Substitutions in a minibinder against a Sulfurovum DUF465 protein

The target is a DUF465 domain-containing protein from an unclassified Sulfurovum, and the sequence here may cover just one domain of it.

Target sequence: MKIENMSIDEIKQHINRLLQEYRERKDNLDYVMNDWEIAEEQEALSLYAVKIKRLKARLHELGHVEEQDNYHMIKS

Starting minibinder: SDFSEEELASLLLKYQRYMAYKREKLIRRAMGGEEPEEEPFDYSDDELDAIADIMIKIKSPKAAEELRQIKTVEDSLAFLRKLLQ

Structure prediction before any mutation:
Amino acid sequence: MKIENMSIDEIKQHINRLLQEYRERKDNLDYVMNDWEIAEEQEALSLYAVKIKRLKARLHELGHVEEQDNYHMIKS
Amino acid sequence: SDFSEEELASLLLKYQRYMAYKREKLIRRAMGGEEPEEEPFDYSDDELDAIADIMIKIKSPKAAEELRQIKTVEDSLAFLRKLLQ
């Protein structure tokens, strides 16, 4: 599904899934790997951040509840 | 915006060449050789997003090795079709 067609809830669920996958892949780096295999896996891990950044930017465009909550929670 | 299947295949091949370059750079560093300072490939934000979508789906050592073996856009297209199905 394209990011532009995702609801706020779908985006949040996708971010959580990506974070879970990131943690699982990062834990696999604890196994013995040669230098270039480690570098390739670290590059793949960095691409999770690229994806999450784009998803968070989309949440901001849609008026993410946390940002609106902060604005509405301002007290005089 | 969206990339066509052929555009994605070309992009993936370009990224694989980038990964091969990075691998060669690490090998030269290990041997005490001079490391290139310049990154050989530039990517737009949309291109990086598309690459991320593809690379996140490559989760097995077998699929990772298949990616390393692509040499043509035709190979890349076949790989993508298999991966995304």

All the structures and binding outcomes below are computational predictions, and none has been measured.

Round 1 makes the substitution M55R in the binder's second helix, and it is expected to leave binding about where it is. Met55 rests against the target's Leu47. Arginine keeps that contact, reaches the target's Ala44, forms a salt bridge with its Glu43 and hydrogen bonds to the backbone of its Glu40. It also brings a positive charge near the target's Arg25. Elsewhere, the binder's Tyr18 and Leu26 pick up contacts, while its Asp2, Tyr15 and Ile56 lose some. Gains and losses may simply cancel. The starting design remains the parent, the best design so far, on which the next round builds.

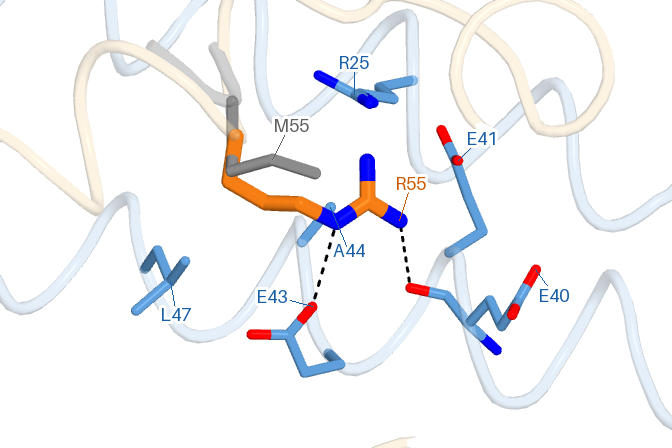
M55R with the target's Arg25, Glu40, Glu43 and Leu47; in the close-ups, the old side chain is gray, the new one orange and the target's residues blue. Only one of the repeated predictions is pictured each time, with dashes for its possible hydrogen bonds; the text follows the consensus of the predictions, so the two can differ.

Round 2 tries I56E, one position along the same helix. This is expected to hurt badly. In the parent, Ile56 nestles against the target's Leu18, Tyr48 and Lys51, and with glutamate there the binder can no longer be placed reliably on the target. That leaves no new contacts to read, but a likely explanation is that this largely nonpolar patch needs a hydrophobic partner. A carboxylate is costly to pull out of water, and the nearby lysine apparently does not make up for it. Ile56 stays.

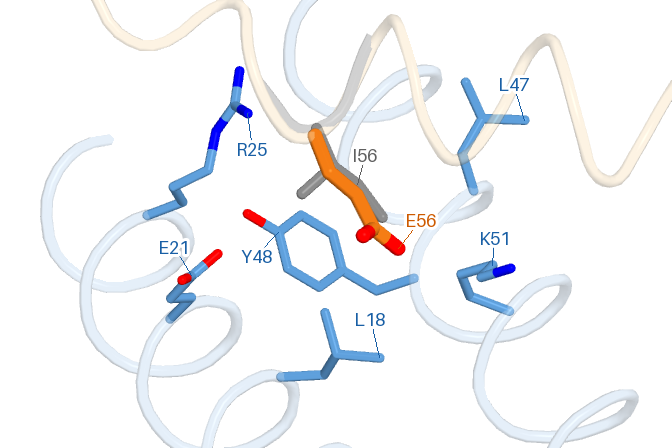
I56E, laid onto the parent's pose, with the target's Leu18, Tyr48 and Lys51.

In round 3, R68K in the binder's third helix is expected to hurt. Arg68 lies against the target's Trp36 and forms a salt bridge with its Glu40. Lysine keeps the salt bridge but loses the tryptophan, and a backbone hydrogen bond from the binder's Ile58 to the target's Arg25 also disappears. Arginine's flat guanidinium group sits well against aromatic rings, so charge is probably only part of what it contributes. The parent keeps its arginine.

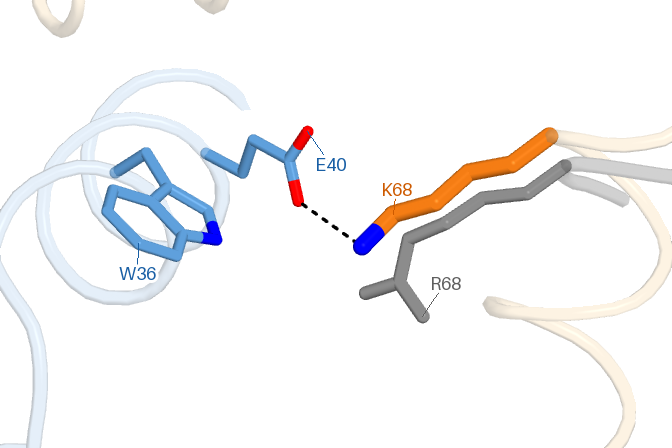
R68K beside the target's Trp36 and Glu40.

Round 4 puts L26Y into the binder's first helix, with little change expected in binding. Leu26 touches the target's Trp36. Tyrosine does too, and it extends to the target's Asp35, which it both touches and hydrogen bonds. An exposed aspartate already has water to bond with, which may be why the new partner adds so little. The substitution is not kept.

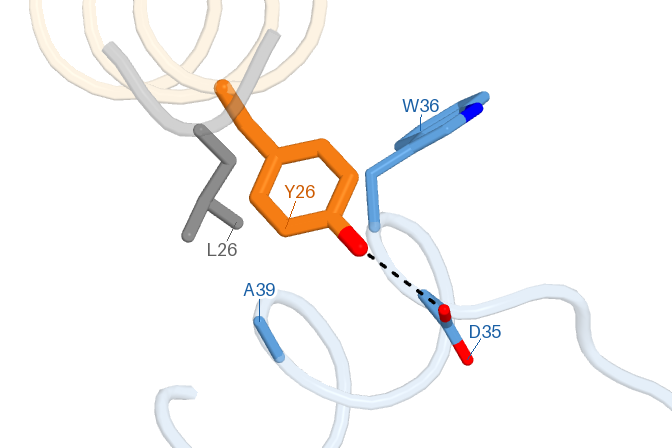
L26Y with the target's Asp35, Trp36 and Ala39.

Round 5 combines L48K and R68M, and the pair is expected to hurt a great deal. The binder's Leu48, in the second helix, makes a hydrophobic contact with the target's Val50, which lysine only grazes. Methionine at 68 loses the target's Trp36 and, having no charge, trades the salt bridge to its Glu40 for a glancing contact. Round 3 makes the loss of arginine a plausible contributor, but the damage cannot be divided between the two substitutions. Both are dropped.

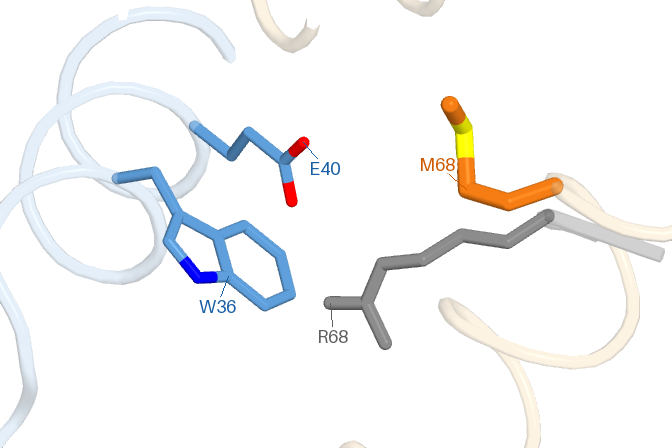
R68M, one of this round's substitutions, with the target's Trp36 and Glu40.

The substitution in round 6 is I58T, in the loop after the binder's second helix, and it is expected to be roughly neutral. Ile58 hydrogen bonds to the target's Arg25 through the backbone, and threonine does the same. A backbone contact can often survive a change of side chain, which fits this result. The hydrogen bond between the binder's Tyr15 and the target's Glu43 is lost without evident cost. The parent is unchanged.

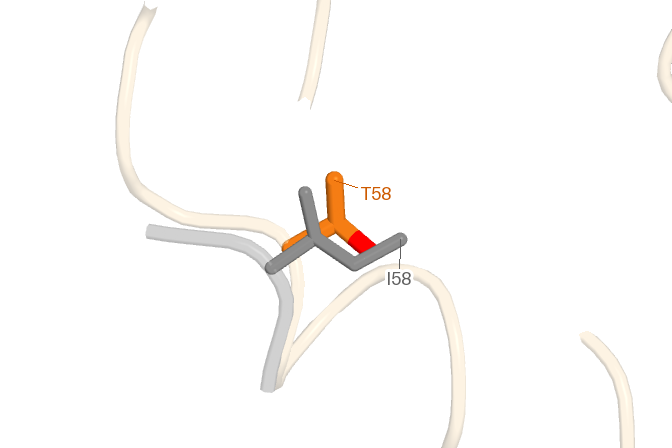
I58T, with no target residue close enough to be drawn.

Round 7 tests L48I. The expected effect on binding is negligible. Isoleucine meets the target's Val50 just as leucine does, and the two side chains are alike in size and hydrophobicity, so this contact seems indifferent to where the branch falls. Leu48 stays.

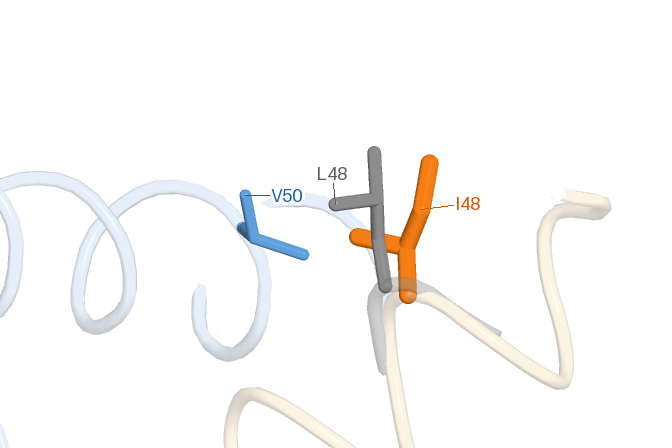
L48I next to the target's Val50.

Round 8 pairs D2E with I56E, and together they are expected to hurt severely. In the parent, Asp2, in the loop that begins the binder, forms a salt bridge with the target's Lys2 and sits near its similarly charged Glu4, while Ile56 occupies the patch around the target's Leu18 and Tyr48. The variant has no dependable binding position. Since I56E does this unaided in round 2, it is enough to account for the result, and we learn little about D2E. Neither is carried forward.

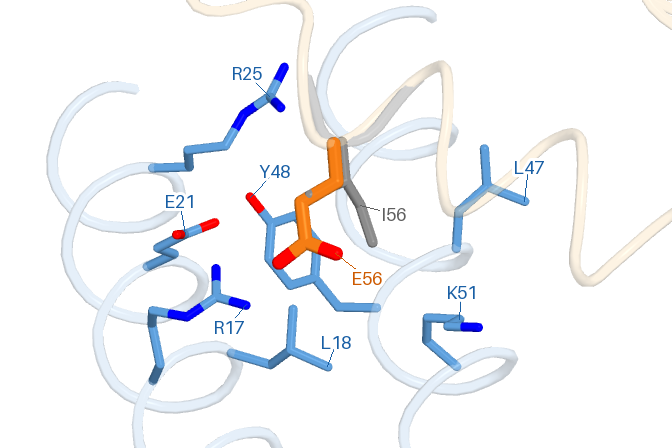
I56E, laid onto the parent's pose, among the target's Leu18, Glu21, Arg25, Tyr48 and Lys51.

Round 9 introduces D49K and A52K, about a turn apart on the binder's second helix. A large loss of binding is expected. Asp49 lies against the target's Lys51 and Arg54, forming a salt bridge with the lysine, and Ala52 sits against the target's Leu47. With both substitutions, the model finds no convincing arrangement of the complex. One lysine reverses a charge opposite a basic patch, and the other puts a long, charged side chain where a methyl group meets a leucine. Either could be responsible, and both are discarded.

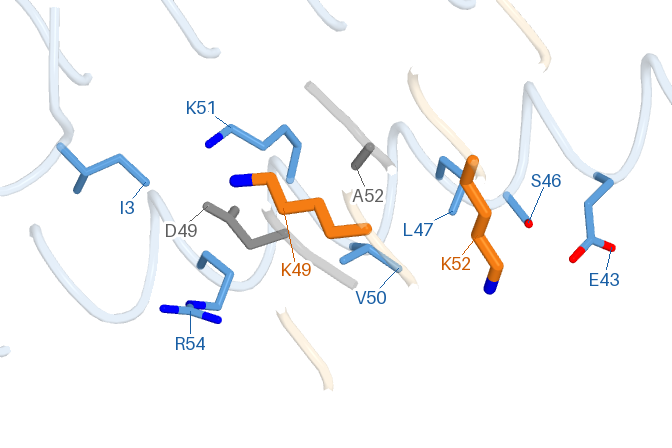
D49K and A52K, laid onto the parent's pose, with the target's Leu47, Val50, Lys51 and Arg54.

R68N, in round 10, is expected to hurt. Asparagine is short and neutral, so it loses arginine's contact with the target's Trp36 and only brushes its Glu40, with no salt bridge. Taken with the lysine result, this suggests that neither polarity nor positive charge alone replaces arginine's combination of reach, charge and a flat end. Arg68 is retained.

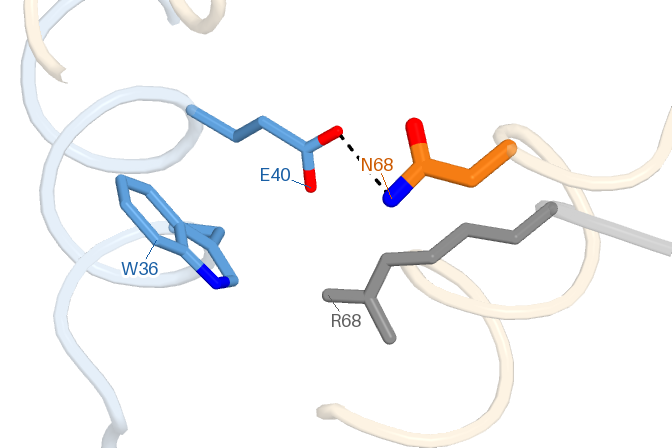
R68N with the target's Trp36 and Glu40.

Round 11 makes L26I, which is expected to help. Isoleucine keeps leucine's contact with the target's Trp36 and adds one with its Asp35, while the backbone hydrogen bond from the binder's Ile58 to the target's Arg25 drops out. Reaching Asp35 cannot be the whole explanation, because tyrosine reaches it in round 4 without benefit. The compact, beta-branched shape may fit better here, though the contacts do not settle the matter. The L26I design becomes the parent.

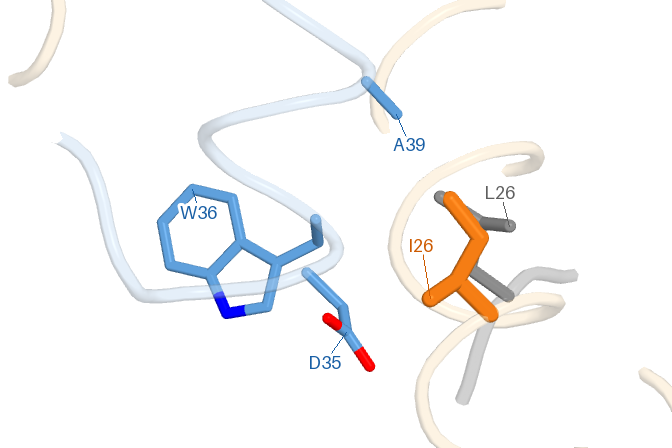
L26I with the target's Asp35, Trp36 and Ala39.

Round 12 brings K22M and D49A to this parent, and the combination is expected to hurt. The binder's Lys22, in the first helix, forms a salt bridge with the target's Glu43. Methionine touches that glutamate and the target's Ala39 but cannot pair charges. Alanine at 49 still touches the target's Arg54 but gives up the salt bridge to its Lys51. The binder's Tyr15 also loses its hydrogen bond to the target's Glu43. Nonpolar contact seems a poor exchange for these charge pairs, although the share of each substitution is unknown. Neither is kept.

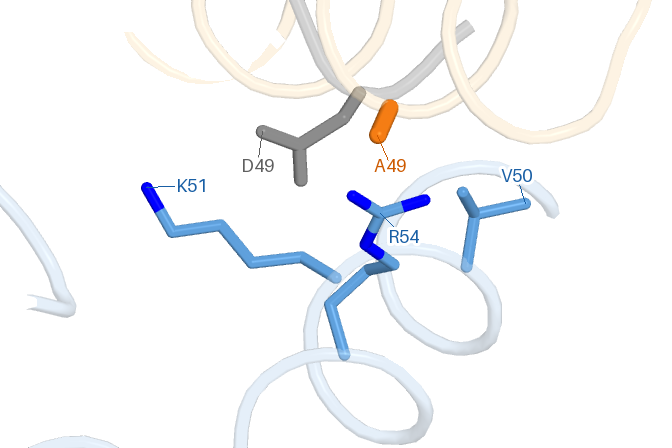
D49A, one of this round's substitutions, with the target's Val50, Lys51 and Arg54.

In round 13, D2N is expected to make no real difference. The salt bridge from the binder's Asp2 to the target's Lys2 becomes a hydrogen bond. Both residues sit in loops at the start of their chains, where mobility and exposure to water often make a charge pair worth little. The parent stays as it is.

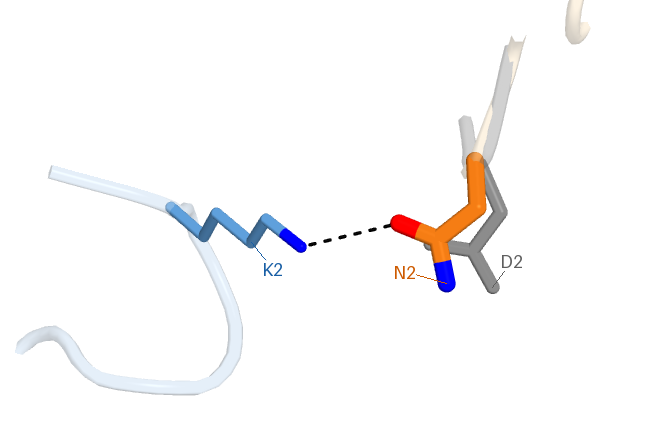
D2N beside the target's Lys2.

Round 14 makes D2N together with A64K, and this is expected to help. Asn2 now has no lasting contact with the target. Ala64, in the binder's third helix, has none in the parent, but lysine is long enough to form a salt bridge with the target's Glu41, despite coming near its positively charged Arg25. The binder's Ile56 and Ile58 both gain backbone hydrogen bonds to that arginine, and Ile56 loses touch with the target's Lys51. Because D2N alone is neutral on the same parent, A64K is the likely source of the gain, though it is not tested by itself. Both substitutions join L26I in the new parent.

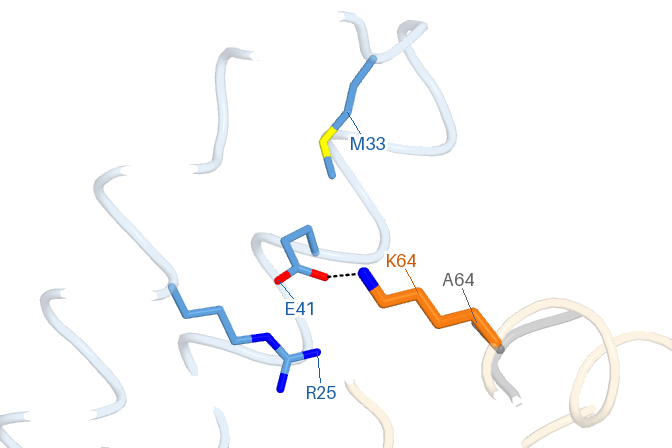
A64K with the target's Arg25, Met33 and Glu41.

Round 15 applies I56E to this parent, where it is expected to hurt heavily. Ile56 here lies against the target's Leu18 and Tyr48 and makes a backbone hydrogen bond to its Arg25. With glutamate, the predicted placement of the binder again becomes unreliable. The gains made elsewhere apparently cannot offset a charge in this hydrophobic spot, and the isoleucine stays.

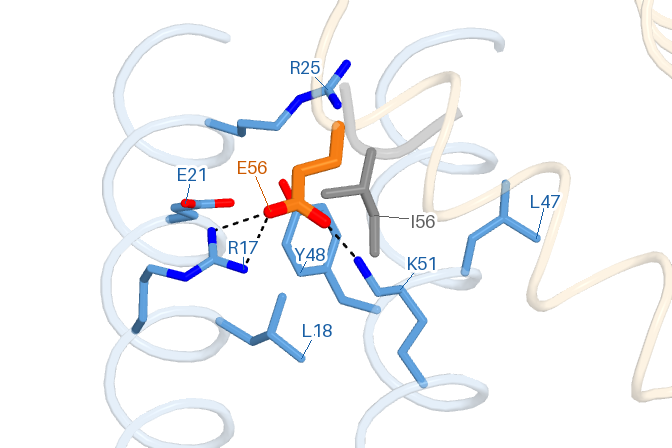
I56E with the target's Leu18, Arg25, Tyr48 and Lys51.

Round 16 changes the third helix with K64Q and R68H. The pair is expected to hurt substantially. Glutamine at 64 loses the salt bridge to the target's Glu41 and makes only slight contact with that residue and its Arg25. Histidine at 68 still touches the target's Trp36 and hydrogen bonds to its Glu40, but the salt bridge is gone. The binder's Ile56 also loses its backbone hydrogen bond to the target's Arg25. Removing positive charge opposite these neighboring glutamates is a plausible cause, though the two effects cannot be separated. The parent keeps Lys64 and Arg68.

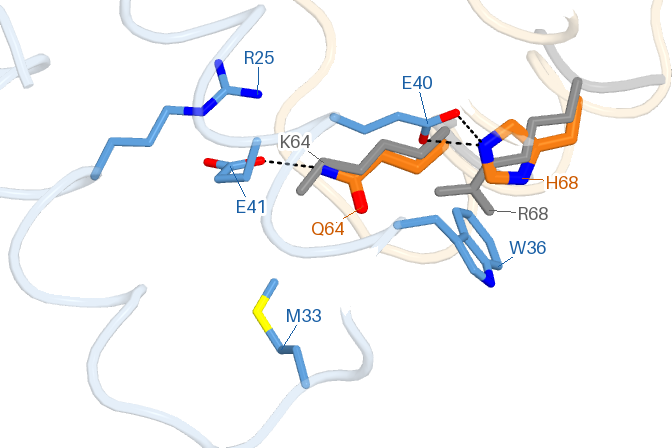
K64Q and R68H with the target's Arg25, Trp36, Glu40 and Glu41.

For round 17, the substitution is E47Q in the binder's second helix, and binding is expected to hold steady. Neither glutamate nor glutamine keeps up a contact with the target, so this position probably has little say in the interface. The binder's Asp49 gains a salt bridge to the target's Arg54, without shifting the outcome. The substitution is not adopted.

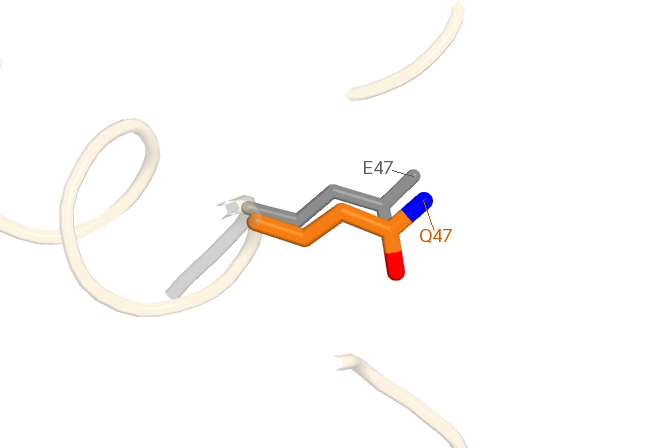
E47Q, with no target residue near enough to be drawn.

Round 18 tries A52L, which is expected to hurt sharply. The binder's Ala52 touches the target's Leu47, and leucine extends that contact to its Tyr48 and Lys51. The surroundings rearrange, however. The binder's Asp46 loses its salt bridge to the target's Arg54, Asp49 stops touching that arginine, and Asp53 no longer lies against the target's Lys51. New bonds from the binder's Asp45 to the target's Arg54, and from its Met55 to the target's Arg25, do not appear to compensate. The larger side chain probably keeps the helix from seating as before, which would also fit the result with lysine in round 9. Ala52 stays.

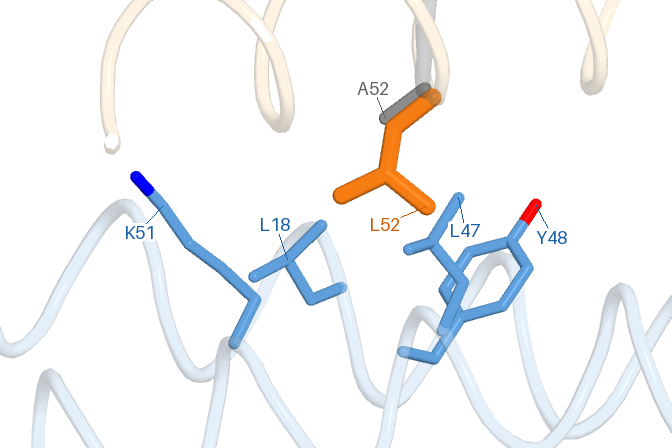
A52L, with the parent laid onto the new pose, beside the target's Leu18, Leu47, Tyr48 and Lys51.

The best design overall is the one from round 14, carrying D2N, L26I and A64K. Its interface is modelled with confidence, and it is predicted to bind far better than the starting design.

Final minibinder: SNFSEEELASLLLKYQRYMAYKREKIIRRAMGGEEPEEEPFDYSDDELDAIADIMIKIKSPKAKEELRQIKTVEDSLAFLRKLLQ

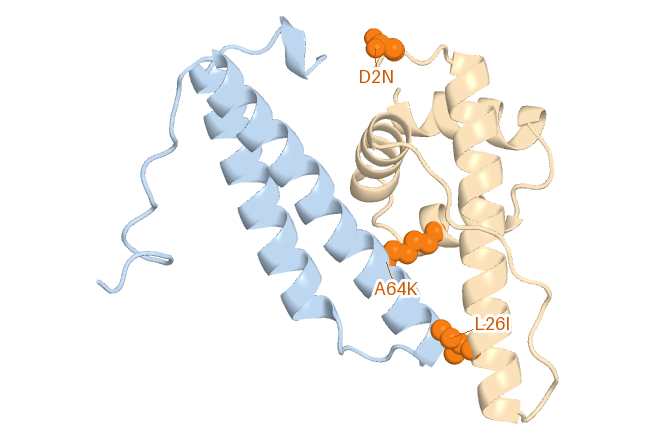
The final complex, with the target in pale blue, the binder in pale orange and the side chains that differ from the start as orange spheres.

For this target, the predictions favor a second helix with a hydrophobic center. Isoleucine at binder position 56 suits the target's Leu18 and Tyr48, and a small alanine at 52 suits its Leu47. Beside them, the binder's Asp46, Asp49 and Asp53 complement the target's Lys51 and Arg54, though none of these aspartates is tested alone.

Around the target's Trp36 and its acidic neighbors, the predictions favor isoleucine at binder position 26, arginine at 68 to engage both the tryptophan and Glu40, and lysine at 64 to reach Glu41. The binder's Lys22 and Arg23 add to this charge matching, opposite the target's Glu43 and Glu40. Binder positions 2, 47, 48, 55 and 58 each tolerate at least one alternative.

The changes to avoid, by these predictions, are a negative charge at binder position 56, bulk at 52, replacing Arg68, and stripping away the charge pairs on either side of the hydrophobic center. Extra contacts alone are a poor guide, since Arg55, Tyr26 and Leu52 all touch more of the target and none is expected to help.